User: The target is a bacterial DUF7448 domain-containing protein.

Target sequence: MTDSKIADVTPINKLDCFIGKTFVSIEGMTPESKEITFTCSDGSVYKMDHYQDCCECVYLESIVGDVEDLINTPILDATESSSTDTPPHFSHKYEPESQTWTFYKFRTLKGYVDLRWFGESNGYYSESVNVELIKSQNPLLPHEK

Starting binder: QSHRNLTPEQRAEQRAYWSEPLRDNVRDYRAVMASPDRGSPEGQADLAKYASHIRFLIRQIAQ

A model of the two together, with the target as the first chain:
Amino acid sequence: MTDSKIADVTPINKLDCFIGKTFVSIEGMTPESKEITFTCSDGSVYKMDHYQDCCECVYLESIVGDVEDLINTPILDATESSSTDTPPHFSHKYEPESQTWTFYKFRTLKGYVDLRWFGESNGYYSESVNVELIKSQNPLLPHEK
Amino acid sequence: QSHRNLTPEQRAEQRAYWSEPLRDNVRDYRAVMASPDRGSPEGQADLAKYASHIRFLIRQIAQ
Repeated sequence: MTDSKIADVTPINKLDCFIGKTFVSIEGMTPESKEITFTCSDGSVYKMDHYQDCCECVYLESIVGDVEDLINTPILDATESSSTDTPPHFSHKYEPESQTWTFYKFRTLKGYVDLRWFGESNGYYSESVNVELIKSQNPLLPHEK
Repeated sequence: QSHRNLTPEQRAEQRAYWSEPLRDNVRDYRAVMASPDRGSPEGQADLAKYASHIRFLIRQIAQ
């Protein structure tokens, strides 16, 4: 009999869009934020957020590492994963009807930065985090070859 | 306690934010209740959905 832990785990996904990018600024990378904006040296801009519908609450719950380690150095690795299990040592005041935790792990030569997003809903809506390109790169600026 | 650490001003903003969809869902619930189709499978499914929305939204406001 398969237990629920297998069904609650998603694969680790690479965020290829970030690999080799150099962030010149990051706005909104603080706990409680609902949106993070990444501005890259090649002029591209990315947004990490949730597409809000009715009845879900999705936000950046915690950060481990130094955000400055992501600035002005190429991203060497960037991954996304998720789980419906409450993380170790986290205590809910009330048990959510439905939850999804989304994890982003960034690596540069300066260090590692881990983002943890929390999403809850009434079970009818997505609790996911999206990464989207909102401004295309400028071909006259430096970019990953 | 809630894991969120919001200031009183941030809590007021959250209450205002959630109040708009709450009003919309109450309106829509009442419209189905007044409809001749409320007893249909589709009407009953809509009522259940709107009731679920309203419960979630009230919890967000009450936090």

The structures and binding effects here are all model predictions, so experiments might show something different.

What happens to binding if we change the binder's serine 2 to methionine and arginine 4 to lysine?

Model: It is predicted to stay roughly unchanged. In the opening loop, Met2 reaches the target's Tyr59 and Phe90, but Lys4 loses arginine's salt bridge to target Glu32, and binder His3 loses its hydrogen bond to Tyr59. Gains and losses may cancel, and the starting design stays.

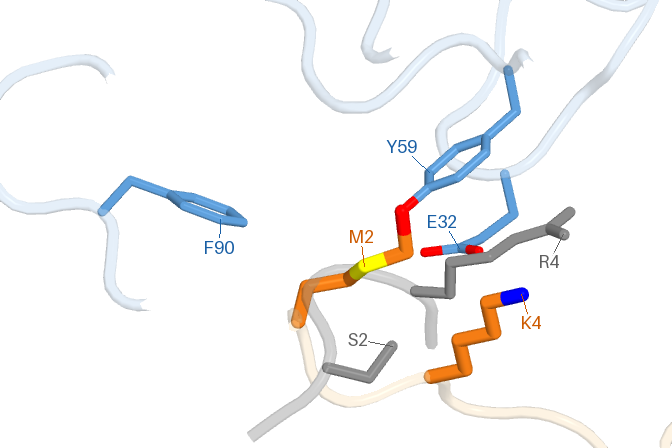
Serine 2 to methionine and arginine 4 to lysine by target Glu32, Tyr59 and Phe90, with old side chains gray, new ones orange and target residues blue. Here and below, any dashes link polar atoms that lie close in one sampled model; the description keeps to bonds found in a majority of the models.

User: What is the expected affinity change for serine 2 to glutamine with phenylalanine 56 to valine?

Model: A large predicted decrease, with no reliable bound structure. Ser2 only grazes the target, whereas Phe56, on the second helix, lies against target Cys55, Glu56 and Glu120 through Asn122. Valine is probably too small there, though the changes aren't separated.

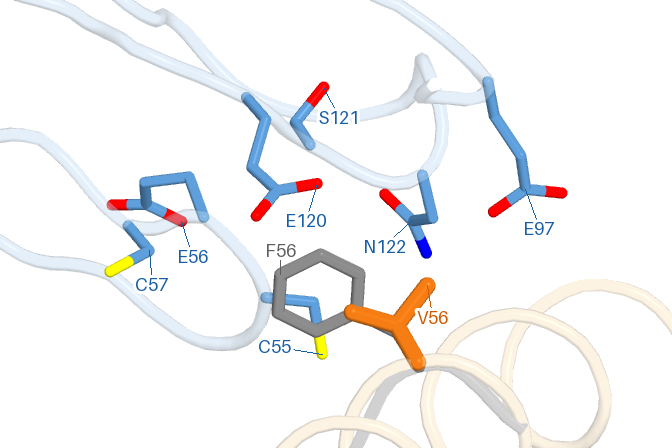
Phenylalanine 56 to valine, overlaid near target Cys55, Glu56 and Glu120.

User: Evaluate glutamine 14 to glutamate with phenylalanine 56 to tryptophan: better binder, worse or equivalent?

Model: Better, as modelled. On the first helix, Glu14 turns a faint contact with target Lys34 into a salt bridge. Trp56 keeps phenylalanine's contacts, reaches target Cys57 and hydrogen-bonds to Glu120. Either change could be responsible, and both enter the best design so far.

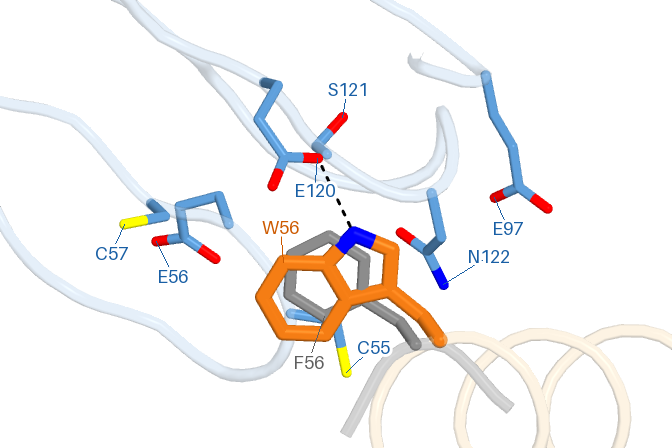
Phenylalanine 56 to tryptophan among target Cys55, Cys57 and Glu120.

User: Any binding penalty from tryptophan 56 to tyrosine?

Model: Yes, a predicted penalty, so tryptophan stays. Tyrosine keeps most contacts and hydrogen-bonds to target Glu120 and the Cys57 backbone, but no longer nestles against Cys57. Tryptophan's broader ring may matter more than an extra hydrogen bond.

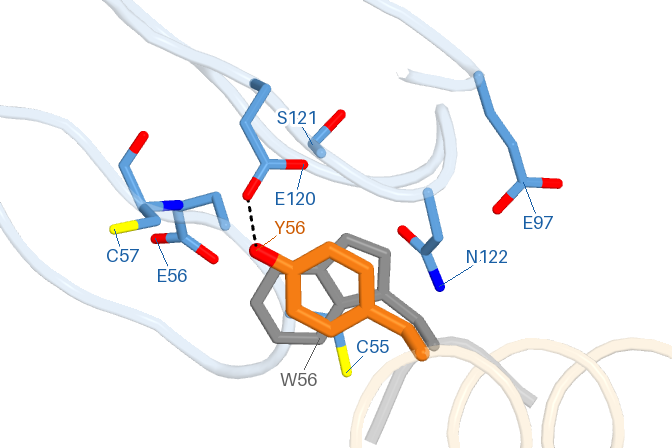
Tryptophan 56 to tyrosine among target Cys55, Cys57 and Glu120.

User: What happens if we go with serine 2 to histidine and tryptophan 18 to threonine?

Model: Predicted binding gets weaker. His2 only skims the target, and neighboring His3 loses its hold on target Tyr59, Phe90 and Phe118. On the first helix, Thr18 gives up tryptophan's light contacts with target Gln52, Cys54 and Glu56. Either loss could matter.

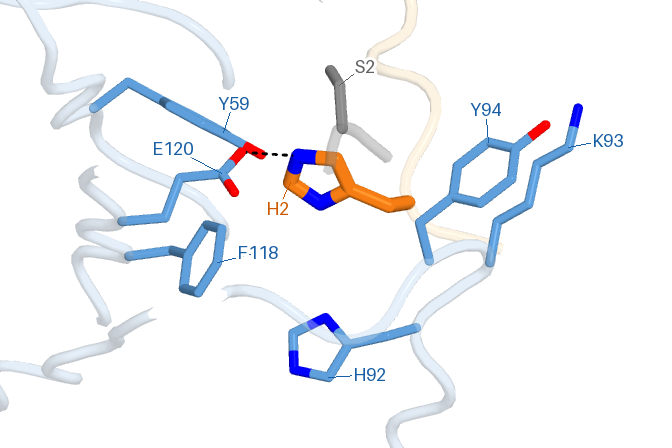
Serine 2 to histidine near target Tyr59, Lys93 and Phe118.

User: What is the expected affinity change for glutamate 14 to leucine with tyrosine 17 to isoleucine?

Model: A decrease is expected. Leucine cannot form the salt bridge to target Lys34, and isoleucine loses tyrosine's slight contact with target Gln52. The missing charge pair is a plausible cause, but isn't isolated.

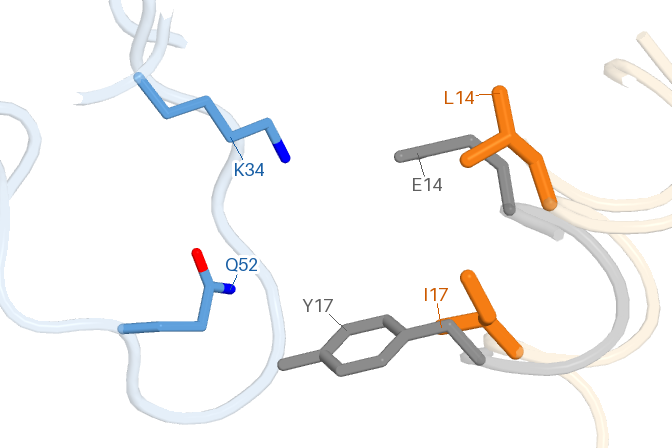
Glutamate 14 to leucine and tyrosine 17 to isoleucine near target Lys34 and Gln52.

User: Evaluate proline 21 to leucine with arginine 59 to histidine.

Model: A better binder, by prediction. Leu21 meets target Cys54, where proline made no lasting contact, and may also steady the first helix. His59 trades a salt bridge with target Glu97 for packing against Tyr94. Binder Tyr17 and Trp18 also settle onto target Gln52 and Cys57. The pair shares the credit and joins the best design so far.

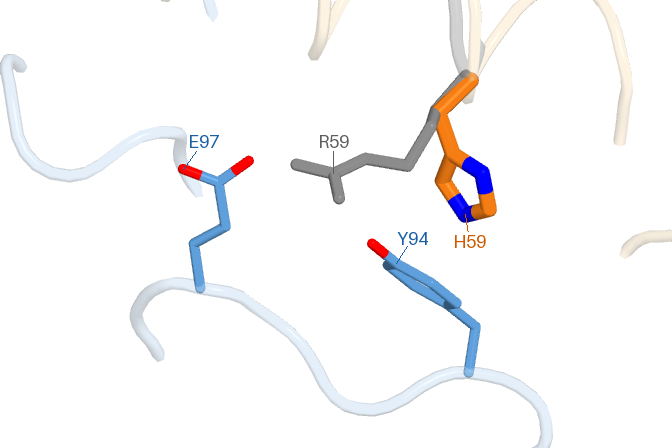
Arginine 59 to histidine beside target Tyr94 and Glu97.

User: Any binding penalty from histidine 53 to asparagine?

Model: None; it's a predicted bonus, and we keep it. Asn53, on the second helix, retains histidine's packing with target Cys54, Cys55 and Tyr125 and the hydrogen bond to Tyr125. Its compact amide adds a hydrogen bond to target Asn122, which probably explains the gain, even though binder Trp56 slips away from Glu120.

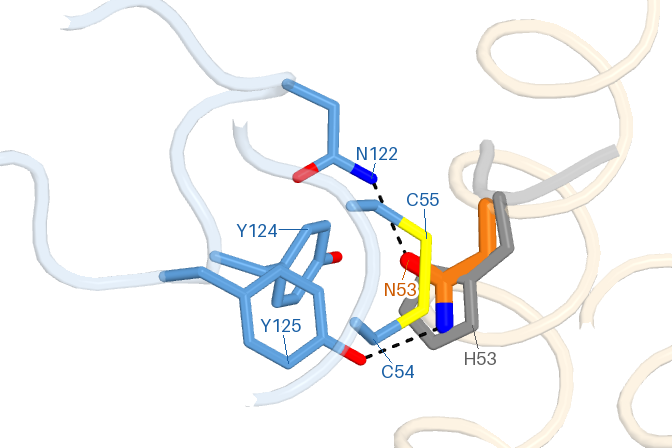
Histidine 53 to asparagine among target Cys54, Cys55, Asn122 and Tyr125.

User: What happens to binding with tryptophan 18 to tyrosine?

Model: Nothing really, in the predictions. Tyrosine touches target Cys57 more lightly, and binder Glu14 loses its salt bridge, while binder Asn5 gains packing against target Glu32. The smaller ring seems tolerated, but Trp18 stays.

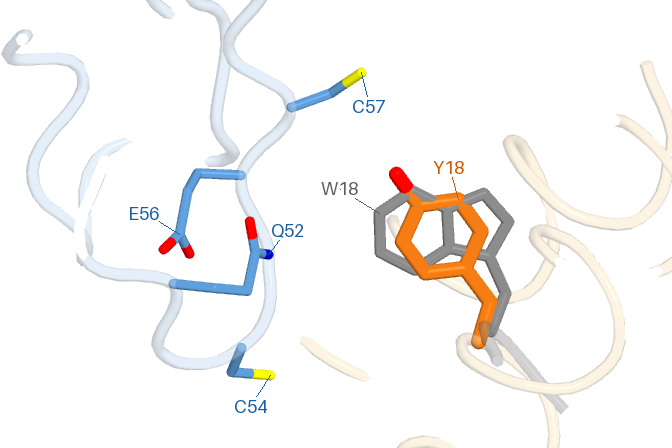
Tryptophan 18 to tyrosine near target Cys54, Glu56 and Cys57.

User: What affinity change is expected for tyrosine 17 to lysine with leucine 21 to valine?

Model: None to speak of is predicted. Lys17 lets go of target Gln52, and the shorter Val21 only brushes target Cys54. These first-helix contacts appear dispensable, though the best design so far keeps them.

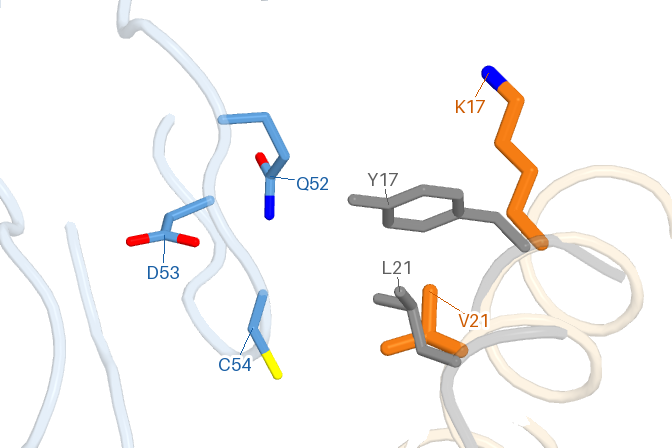
Tyrosine 17 to lysine and leucine 21 to valine near target Gln52 and Cys54.

User: Evaluate serine 52 to methionine with tryptophan 56 to histidine.

Model: A far worse binder is predicted, with no dependable placement on the target. Ser52, on the second helix, hydrogen-bonds to target Asn122 and rests against Tyr124. Methionine lacks that hydroxyl, and histidine offers much less surface than Trp56, so both are suspects.

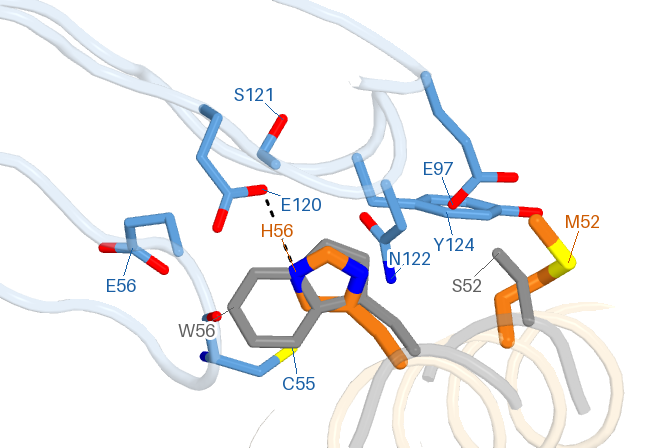
Serine 52 to methionine and tryptophan 56 to histidine near target Cys55, Asn122 and Tyr124.

User: Any penalty from serine 52 to glutamate alone?

Model: Yes, a large predicted one, and the bound arrangement is again uncertain. Glutamate may be too long to replace serine's hydrogen bond to target Asn122, and it would bring negative charge near target Glu97.

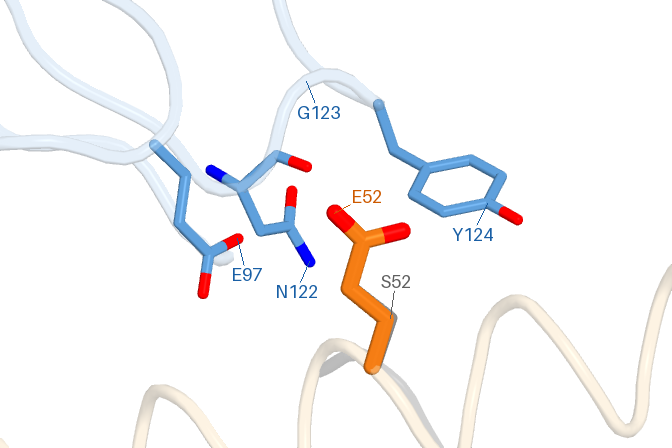
Serine 52 to glutamate, overlaid near target Glu97, Asn122 and Tyr124.

User: What happens if we go with glutamine 1 to leucine and serine 52 to histidine?

Model: Modelled binding gets weaker. Residue 1 is only loosely in touch with the target either way. His52 stays against target Tyr124 but hydrogen-bonds to Glu97 instead of Asn122. All the replacements at 52 so far suggest a preference for serine's small hydroxyl side chain.

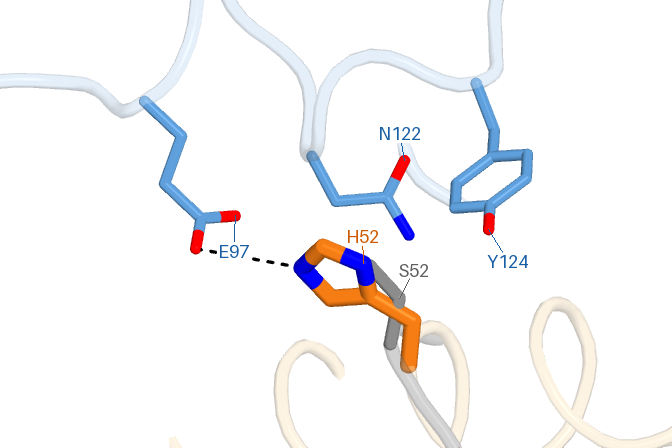
Serine 52 to histidine among target Glu97, Asn122 and Tyr124.

User: What is the expected affinity change for alanine 48 to tryptophan?

Model: Essentially none is expected, so alanine stays. Both residues merely graze target Tyr124 from the second helix, so the added bulk apparently finds nothing to fill.

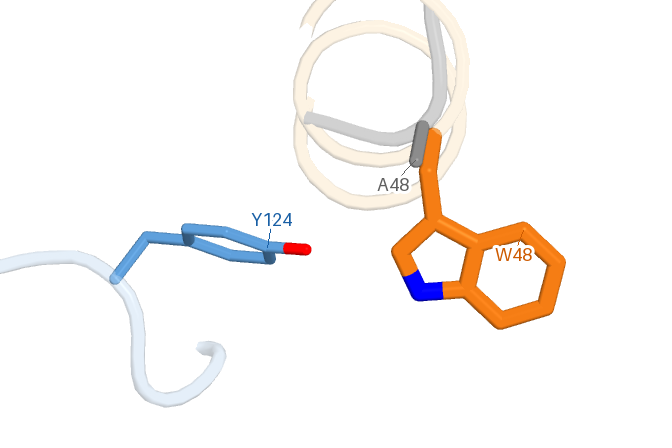
Alanine 48 to tryptophan near target Tyr124.

User: Evaluate serine 2 to threonine: better, worse or equivalent?

Model: Equivalent, as computed. Both small hydroxyl side chains make only glancing contact with target Lys93, and serine stays.

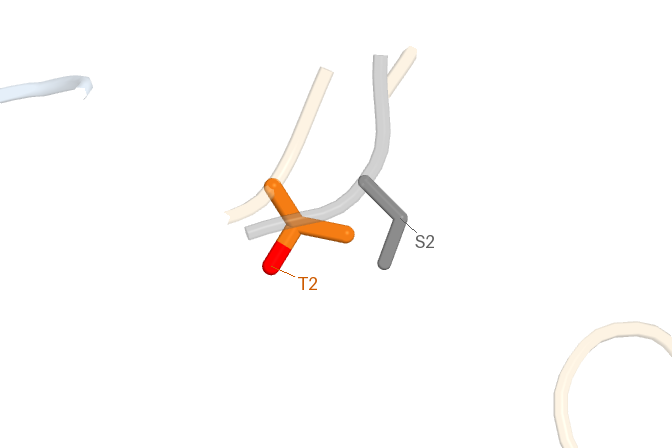
Serine 2 to threonine, with no target residue near enough to draw.

User: Any binding penalty from arginine 4 to serine with tryptophan 56 to tyrosine?

Model: Yes, a heavy predicted penalty, and no trustworthy complex emerges. Serine cannot match Arg4, which lies against target Tyr59 and holds Glu32 by a salt bridge and a backbone hydrogen bond. Tyr56 alone costs less in an earlier design, so losing arginine probably adds to the damage.

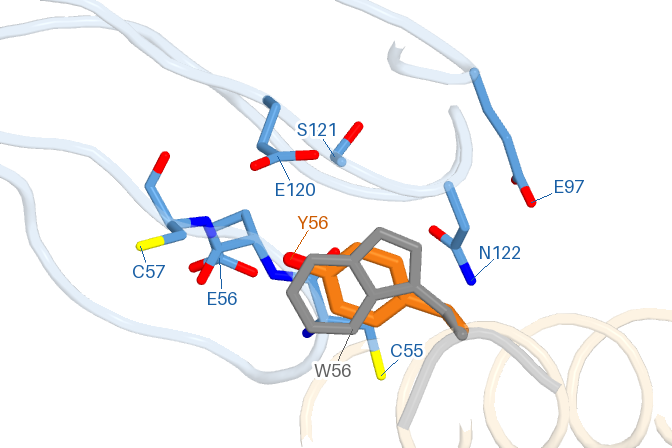
Tryptophan 56 to tyrosine, overlaid near target Cys55, Glu56 and Asn122.

User: What happens to binding with lysine 49 to isoleucine and asparagine 53 to glutamate?

Model: It is predicted to get much weaker. Ile49 loses lysine's contact with target Tyr124. Glu53 keeps asparagine's other contacts but drops the hydrogen bond to target Asn122, and adds charge to an already acidic region. His53 also lacks that bond, so the charge or the lost Tyr124 contact may contribute too.

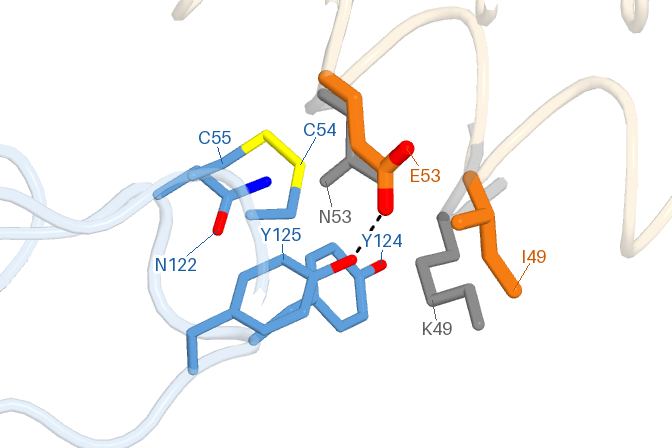
Lysine 49 to isoleucine and asparagine 53 to glutamate near target Asn122, Tyr124 and Tyr125.

User: Which design is best overall, and what does this target want?

Model: The best carries Glu14, Leu21, Asn53, Trp56 and His59. It is predicted to bind far better than the start, with a confidently modelled interface.

Final binder: QSHRNLTPEQRAEERAYWSELLRDNVRDYRAVMASPDRGSPEGQADLAKYASNIRWLIHQIAQ

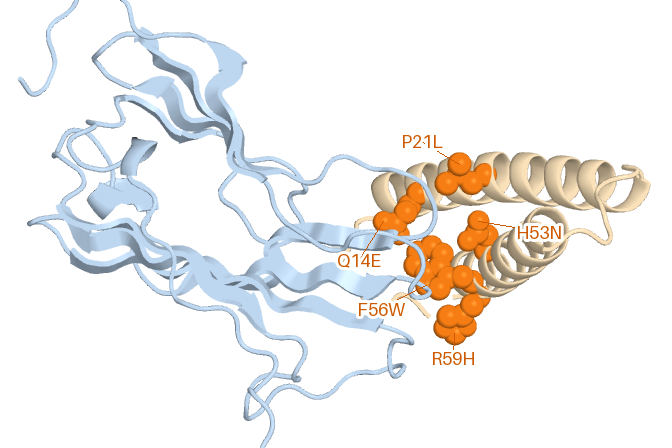
The final complex, with the target pale blue, the binder pale orange and changed side chains as orange spheres.

The predictions favor an interface centered on the binder's second helix. It needs a large aromatic at 56, ideally tryptophan, against target Cys55, Glu56, Ser121 and Asn122. Beside it, small neutral polar residues, Ser52 and Asn53, hydrogen-bond to target Asn122, with Asn53 also bonding to Tyr125.

Likely supports, never changed in isolation, are binder Arg4 with target Glu32, Glu14 with Lys34, Lys49 with Tyr124 and His59 with Tyr94. Binder positions 2, 17, 18, 21 and 48 tolerate some substitutions. The predictions argue against a smaller side chain at 56, bulk at 52, negative charge at 52 and probably 53, and a short, uncharged residue at 4.